The binder covers a patch of helix, strand and loop on an NtrC family DNA-binding response regulator from Alphaproteobacteria. This surface mixes nonpolar side chains with exposed backbone and several charged residues. The binder is a nanobody, with three variable loops (CDR1 to CDR3) on a supporting framework. All structures and binding effects here are computed, and none has been tested experimentally.

Target sequence: MVDAPLHGCRVLVIEDEFLLADELADALRDAGAMVLGPVGTVQHAIDLIRAEARIDCAVVDVNLGGEMVFPAAELLQTRGIPFFFTTGYDASALPPSFRTVLRCEKPVDLRRLQQAISAMHSDRPEGGTVMRVPTPNR

Starting binder: QLQLVESGGGLVQAGGSMRLSCAASGFADIYLMGWHRQAPGKQRELVAKIFATWTRYDDSVKGRFTISRDNTKNTVYLQMNSLKVEDTAVYYCAAHAMDIIDVEEYWGQGTQVTVSS

Predicted complex (target, then binder):
Amino acid sequence: MVDAPLHGCRVLVIEDEFLLADELADALRDAGAMVLGPVGTVQHAIDLIRAEARIDCAVVDVNLGGEMVFPAAELLQTRGIPFFFTTGYDASALPPSFRTVLRCEKPVDLRRLQQAISAMHSDRPEGGTVMRVPTPNR
Amino acid sequence: QLQLVESGGGLVQAGGSMRLSCAASGFADIYLMGWHRQAPGKQRELVAKIFATWTRYDDSVKGRFTISRDNTKNTVYLQMNSLKVEDTAVYYCAAHAMDIIDVEEYWGQGTQVTVSS
């Protein structure tokens, strides 16, 4: 009945800008997710990551009020938790270990973010039994 | 031009091994790659997927199959060990890309894996 593509998904939001954090949390909840946080500092993020037994995915701002998120991101990697950066930074500004992490430039397109999280969480192809591939482009 | 090029399928005896490859070219921002399979008369189902170093496997293949990715080539591999007759299926490579405007899911044409008893 209600479209809830992220039902059962526990998503951590690390974002220090209050309005954006609210928008992300609301959009994720509307898609059926349980939102952990939002948290706006590296220490609060670390504390939450250590406290939560299950985190399915995280959405992570690189710069938290002038403090870089990398210590928290390292903990996410150690726990094997997939995550996306939301950032205005170029990839070259990221440590080498994080350069393969998907970056979503601000302003964040919430629909695209939800679709990416759904693809990672879902056991089934998006859109049903068989996705028709657009003719391989050229 | 966008391409997903699969290789490695064929016929193998039960208990044997096989390695599948899928190279993706022309894609800007692939974040998720993986393998699905479809046995005759069944729906396509997840086998394994990989995002950076994060991996997920269907329970039926855990411990027998290993997915890996060469980040420099956008190539994903599926090492299949201890193959069973029930692993017989067409195996499809999938790539998920995020560009400036949209999120798209792309599929290869599939490669047949046949496990004989």

Residues are numbered sequentially along each chain, not by an antibody scheme. Each mutant is made from, and compared with, the incumbent: the best design so far.

## Mutant 1

What does Y31H+L32V do to affinity for the target?

Result: It sharply lowers predicted affinity. In CDR1, binder Y31 rests against target L102 and A116, and binder L32 against target A119. The mutant has no reliable bound model. Smaller side chains may cover this nonpolar patch poorly, but neither mutation is tested alone.

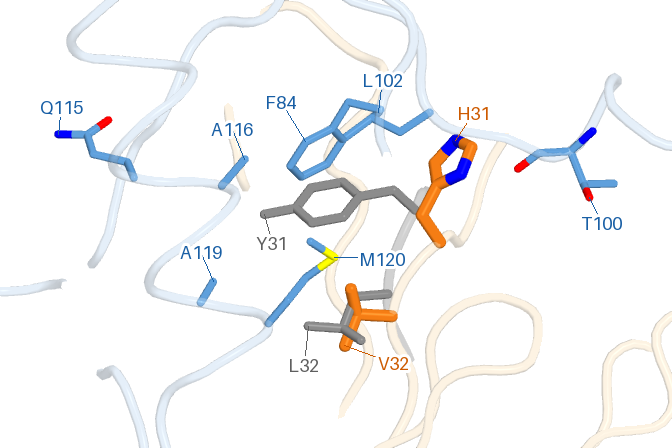
Y31H+L32V near target L102, A116 and A119, with old side chains gray, new ones orange and target residues blue. The close-ups each come from a single predicted structure, whose polar contacts are dashed; the discussion ignores those that don't recur across predictions.

## Mutant 2

Can I make W54F+D102G without losing binding?

Result: No, binding is expected to drop steeply. Binder W54 in CDR2 lies against target P82 and M120, while binder D102 in CDR3 only grazes target R111, R112 and Q115. The mutant's placement is uncertain, and either mutation could be responsible.

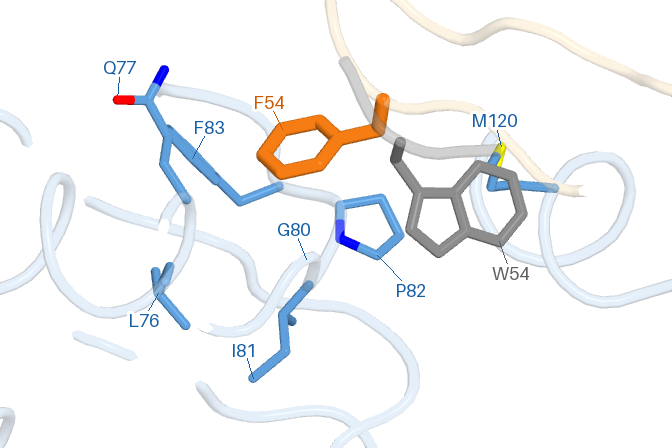
W54F near target G80, P82 and M120.

## Mutant 3

Does W54F alone reduce binding?

Result: Yes, predicted binding falls. No dependable bound structure emerges, but phenylalanine may be too small to replace tryptophan against target P82 and M120. The loss is milder than with W54F+D102G, suggesting that D102G adds a cost there.

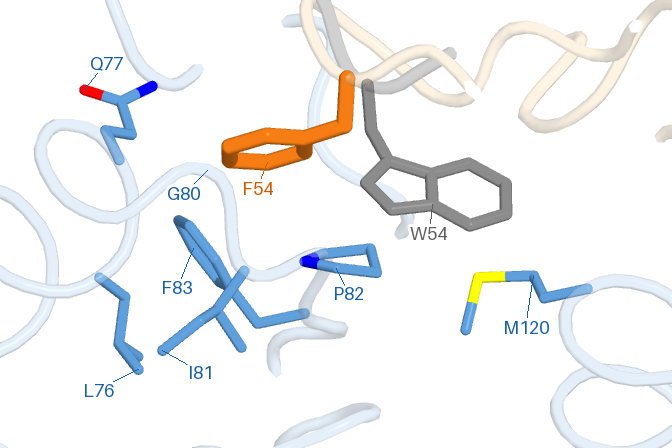
W54F beside target I81, P82 and M120.

## Mutant 4

Is W54I+I101R a tighter or looser binder than the incumbent?

Result: Much looser, by prediction. The binder gives up its large ring against target P82 and M120, and CDR3 gains a positive charge near target R111 and R112, which might repel it. Both explanations are tentative, since the mutant cannot be placed reliably.

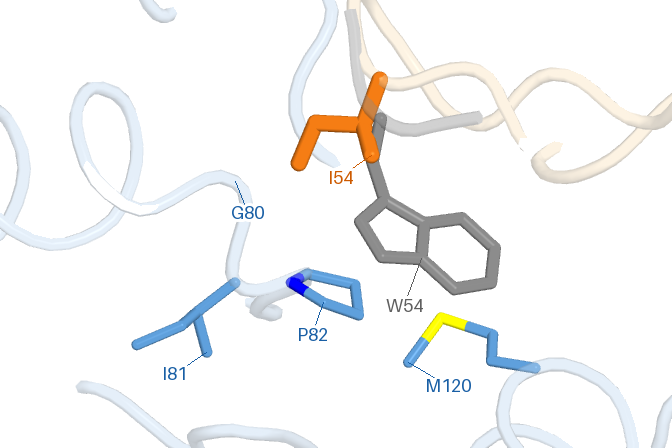
W54I near target P82 and M120.

## Mutant 5

Does Y31F bind less well than the incumbent?

Result: No, it is predicted to bind better and becomes the incumbent. The CDR1 ring still meets target L102 and A116, and shedding the hydroxyl may suit these nonpolar neighbors. Hydrogen bonds also appear elsewhere: binder K49 to the backbone of target M120, the backbone of binder I101 to target R111, and binder D102 to target Q115.

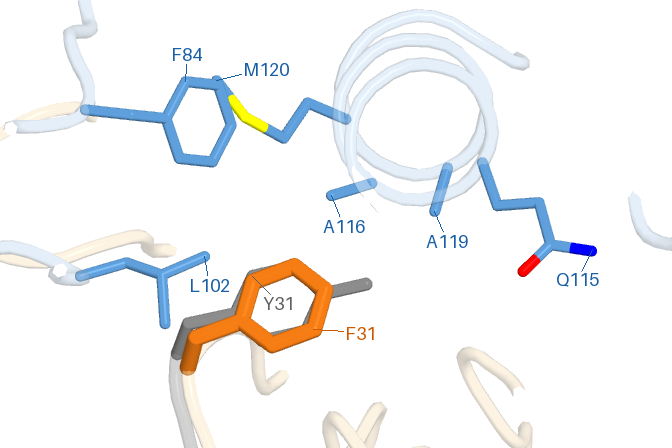
Y31F near target L102 and A116.

## Mutant 6

What does F51M+W54Y do to affinity?

Result: It lowers modeled affinity. In CDR2, binder F51 contacts target P82, F83, F84, L102 and M120, whereas methionine here keeps only M120. Binder Y54 retains target P82 but loses M120 and H121. Binder R56 gains packing against target D123 but loses its hydrogen bond to the H121 backbone. Thinner CDR2 packing may explain the decline.

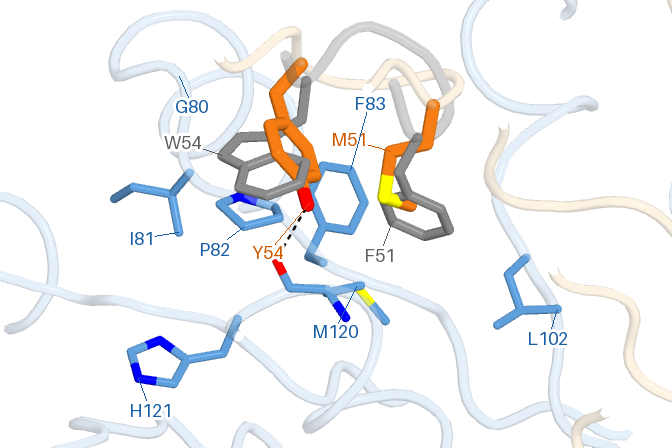
F51M+W54Y near target P82, M120 and H121.

## Mutant 7

Can I introduce H96E and keep binding intact?

Result: No, a large loss is predicted. Binder H96 in CDR3 sits against target A119, and the mutant has no trustworthy bound arrangement. A negative charge may be costly beside alanine's nonpolar methyl group.

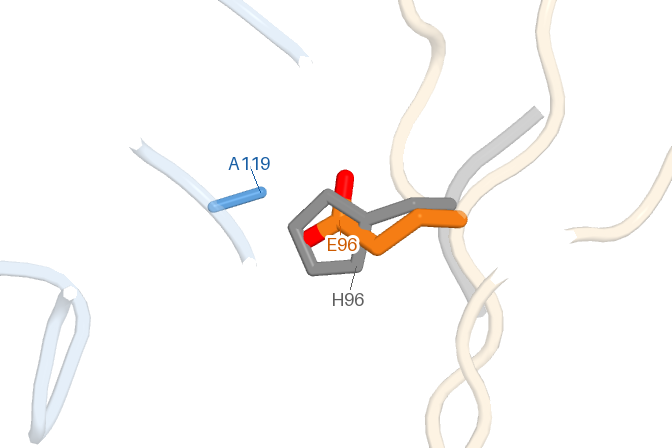
H96E beside target A119.

## Mutant 8

Does R56Q reduce binding?

Result: Yes, computed binding weakens. Binder R56 in CDR2 hydrogen-bonds to the backbone of target H121 and forms a salt bridge with target D123. Glutamine makes only a hydrogen bond to D123, probably a poor substitute for the charged pairing. Binder Y106 also loses contact with target P134.

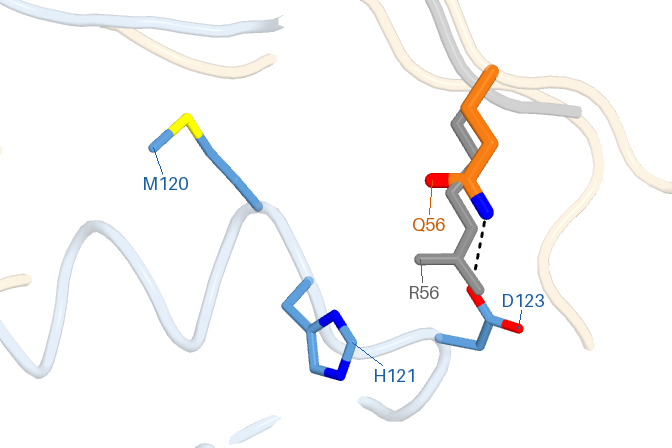
R56Q near target H121 and D123.

## Mutant 9

Is F51R+E105D tighter or looser than the incumbent?

Result: Far looser in the prediction. F51R brings charge into a nonpolar patch, and E105D shortens a CDR3 side chain that leans on target M131. With no convincing bound model and neither mutation isolated, the cause stays open.

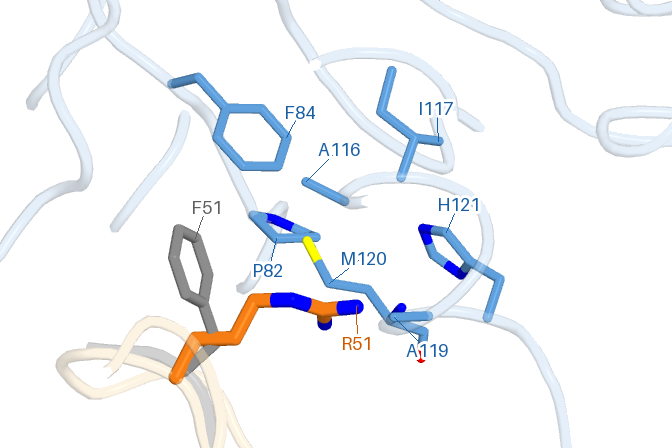
F51R, with the mutant overlaid on the earlier design's pose, near target P82, F84 and M120.

## Mutant 10

Does R56T bind less well than the incumbent?

Result: Yes, it is predicted to bind much less well. Its new contacts are uncertain, but threonine is neutral and shorter than glutamine, so it may reach neither target H121 nor D123.

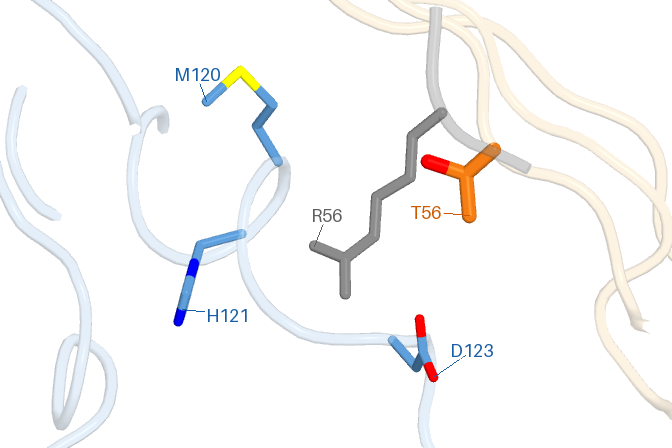
R56T near target M120, H121 and D123.

## Mutant 11

What does K49G do to affinity?

Result: It greatly lowers predicted affinity. Binder K49 in CDR2 donates hydrogen bonds to the target backbone at A119, M120 and S122. Glycine has no side chain to do this, which may be why no reliable complex emerges.

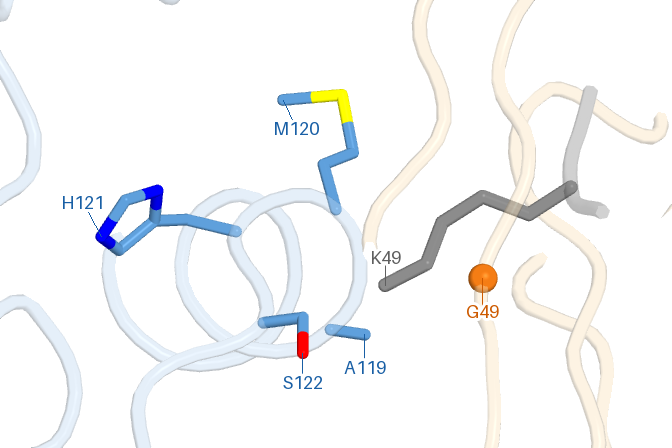
K49G near target A119, M120 and S122.

## Mutant 12

Can I use F51D without sacrificing binding?

Result: Yes, binding is expected to hold about steady, and the incumbent stays. The ring's broad packing gives way to faint contact with target F83 and M120. Binder A52 gains target T100 and V101, binder F31 trades target A116 for M120, and binder W107 loses target M131. This rearrangement may compensate for the missing ring.

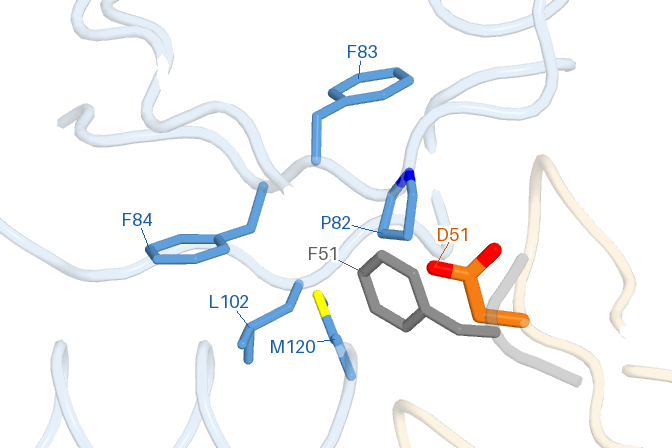
F51D near target P82, F83 and M120.

## Mutant 13

Does W54H+E105H reduce binding?

Result: Yes, modeled binding falls heavily. In the incumbent, binder W54 touches target P82, M120 and H121, and binder E105 touches target M131. The mutant's position is unresolved. The outcome fits a preference for tryptophan at binder position 54, though E105H may contribute.

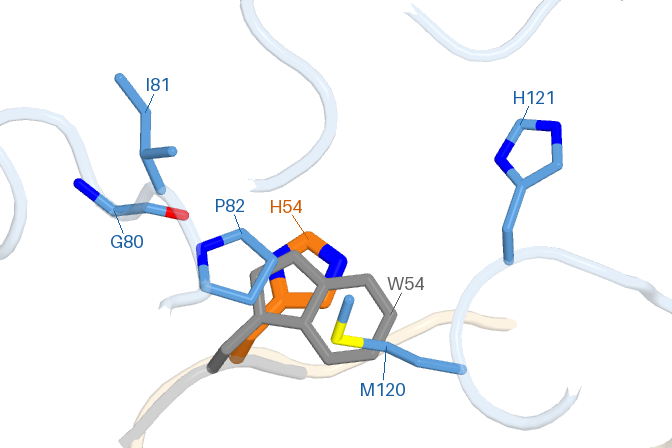
W54H near target P82, M120 and H121.

## Mutant 14

Is F51L+I101W a tighter or looser binder?

Result: Looser, as modeled. Of the former ring's partners, binder L51 keeps only target M120. Binder W101 preserves the backbone hydrogen bond to target R111, and binder A52 picks up target T100. Since F51D also sheds packing yet is tolerated, these contacts do not explain the loss.

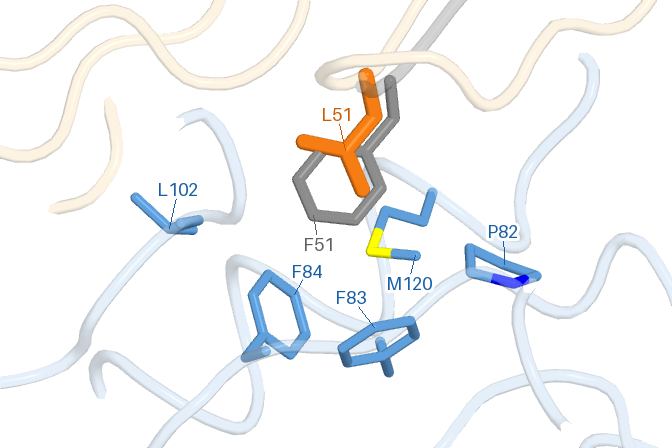
F51L near target P82, L102 and M120.

## Mutant 15

Does F51M+I100P bind less well than the incumbent?

Result: No, predicted binding improves, and both mutations carry forward. Binder M51 contacts target P82, F84 and M120, giving up F83 and L102. Binder P100, like the isoleucine before it, only brushes target R112. Binder M98 and Y106 lose target C104 and P134, respectively. The contacts do not explain the gain. Proline may stiffen CDR3, but neither mutation is isolated.

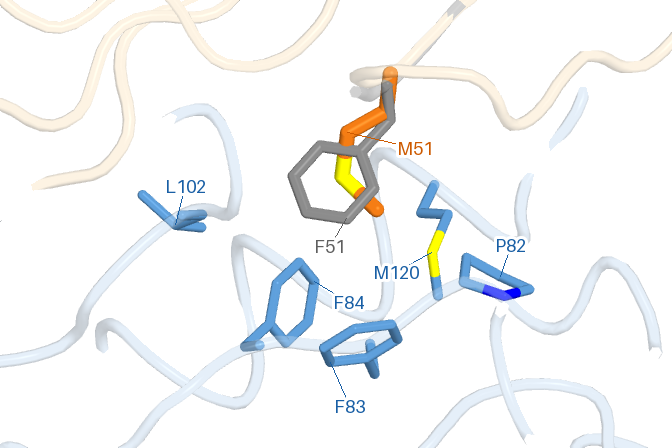
F51M near target P82, F84 and M120.

## Mutant 16

What does D99G do to affinity?

Result: It raises predicted affinity and is kept. This CDR3 position hydrogen-bonds to target R112 through its backbone, and glycine preserves that bond. In CDR2, binder A52 gains contact with target V101, and binder T53 a hydrogen bond to target Q77. Glycine's flexibility may let the binder settle more favorably.

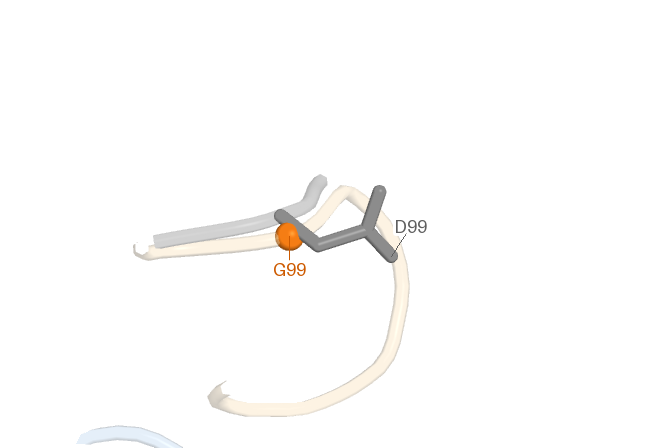
D99G, with no target residue near enough to be drawn.

## What the target wants

The best design overall is Y31F+F51M+D99G+I100P, predicted to bind far better than the start, with a confidently modeled interface.

Final binder: QLQLVESGGGLVQAGGSMRLSCAASGFADIFLMGWHRQAPGKQRELVAKIMATWTRYDDSVKGRFTISRDNTKNTVYLQMNSLKVEDTAVYYCAAHAMGPIDVEEYWGQGTQVTVSS

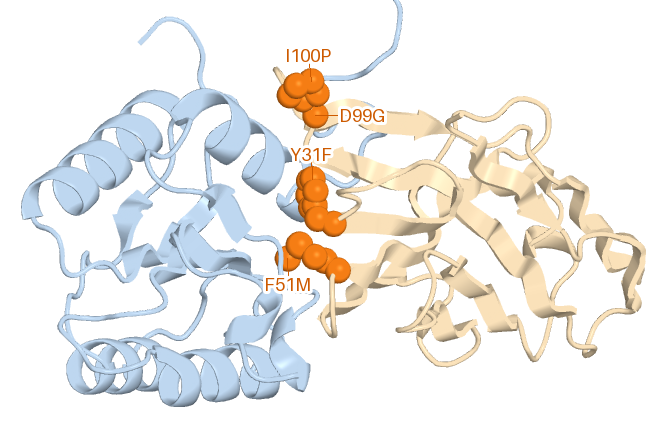
The final complex, with the target pale blue, the binder pale orange and side chains that differ from the start as orange spheres.

The predictions favor long, positive side chains at binder positions 49 and 56. Lysine and arginine there reach the target backbone from A119 to S122 and pair with target D123. Binder W54, against target G80, I81 and P82, is best left alone, since every mutant replacing it fares worse.

Against target L102 and A116, the models prefer phenylalanine to tyrosine at binder position 31. Binder L32 and H96 cover target A119. Binder position 51 is less clear-cut: methionine appears in the best design, yet aspartate is tolerated in place of phenylalanine. In CDR3, the predictions favor glycine at 99 beside proline at 100, perhaps for loop shape, although the proline is supported only together with F51M.

To preserve predicted binding, avoid shorter, neutral side chains at binder positions 49 and 56, smaller replacements at 54, and glutamate at 96.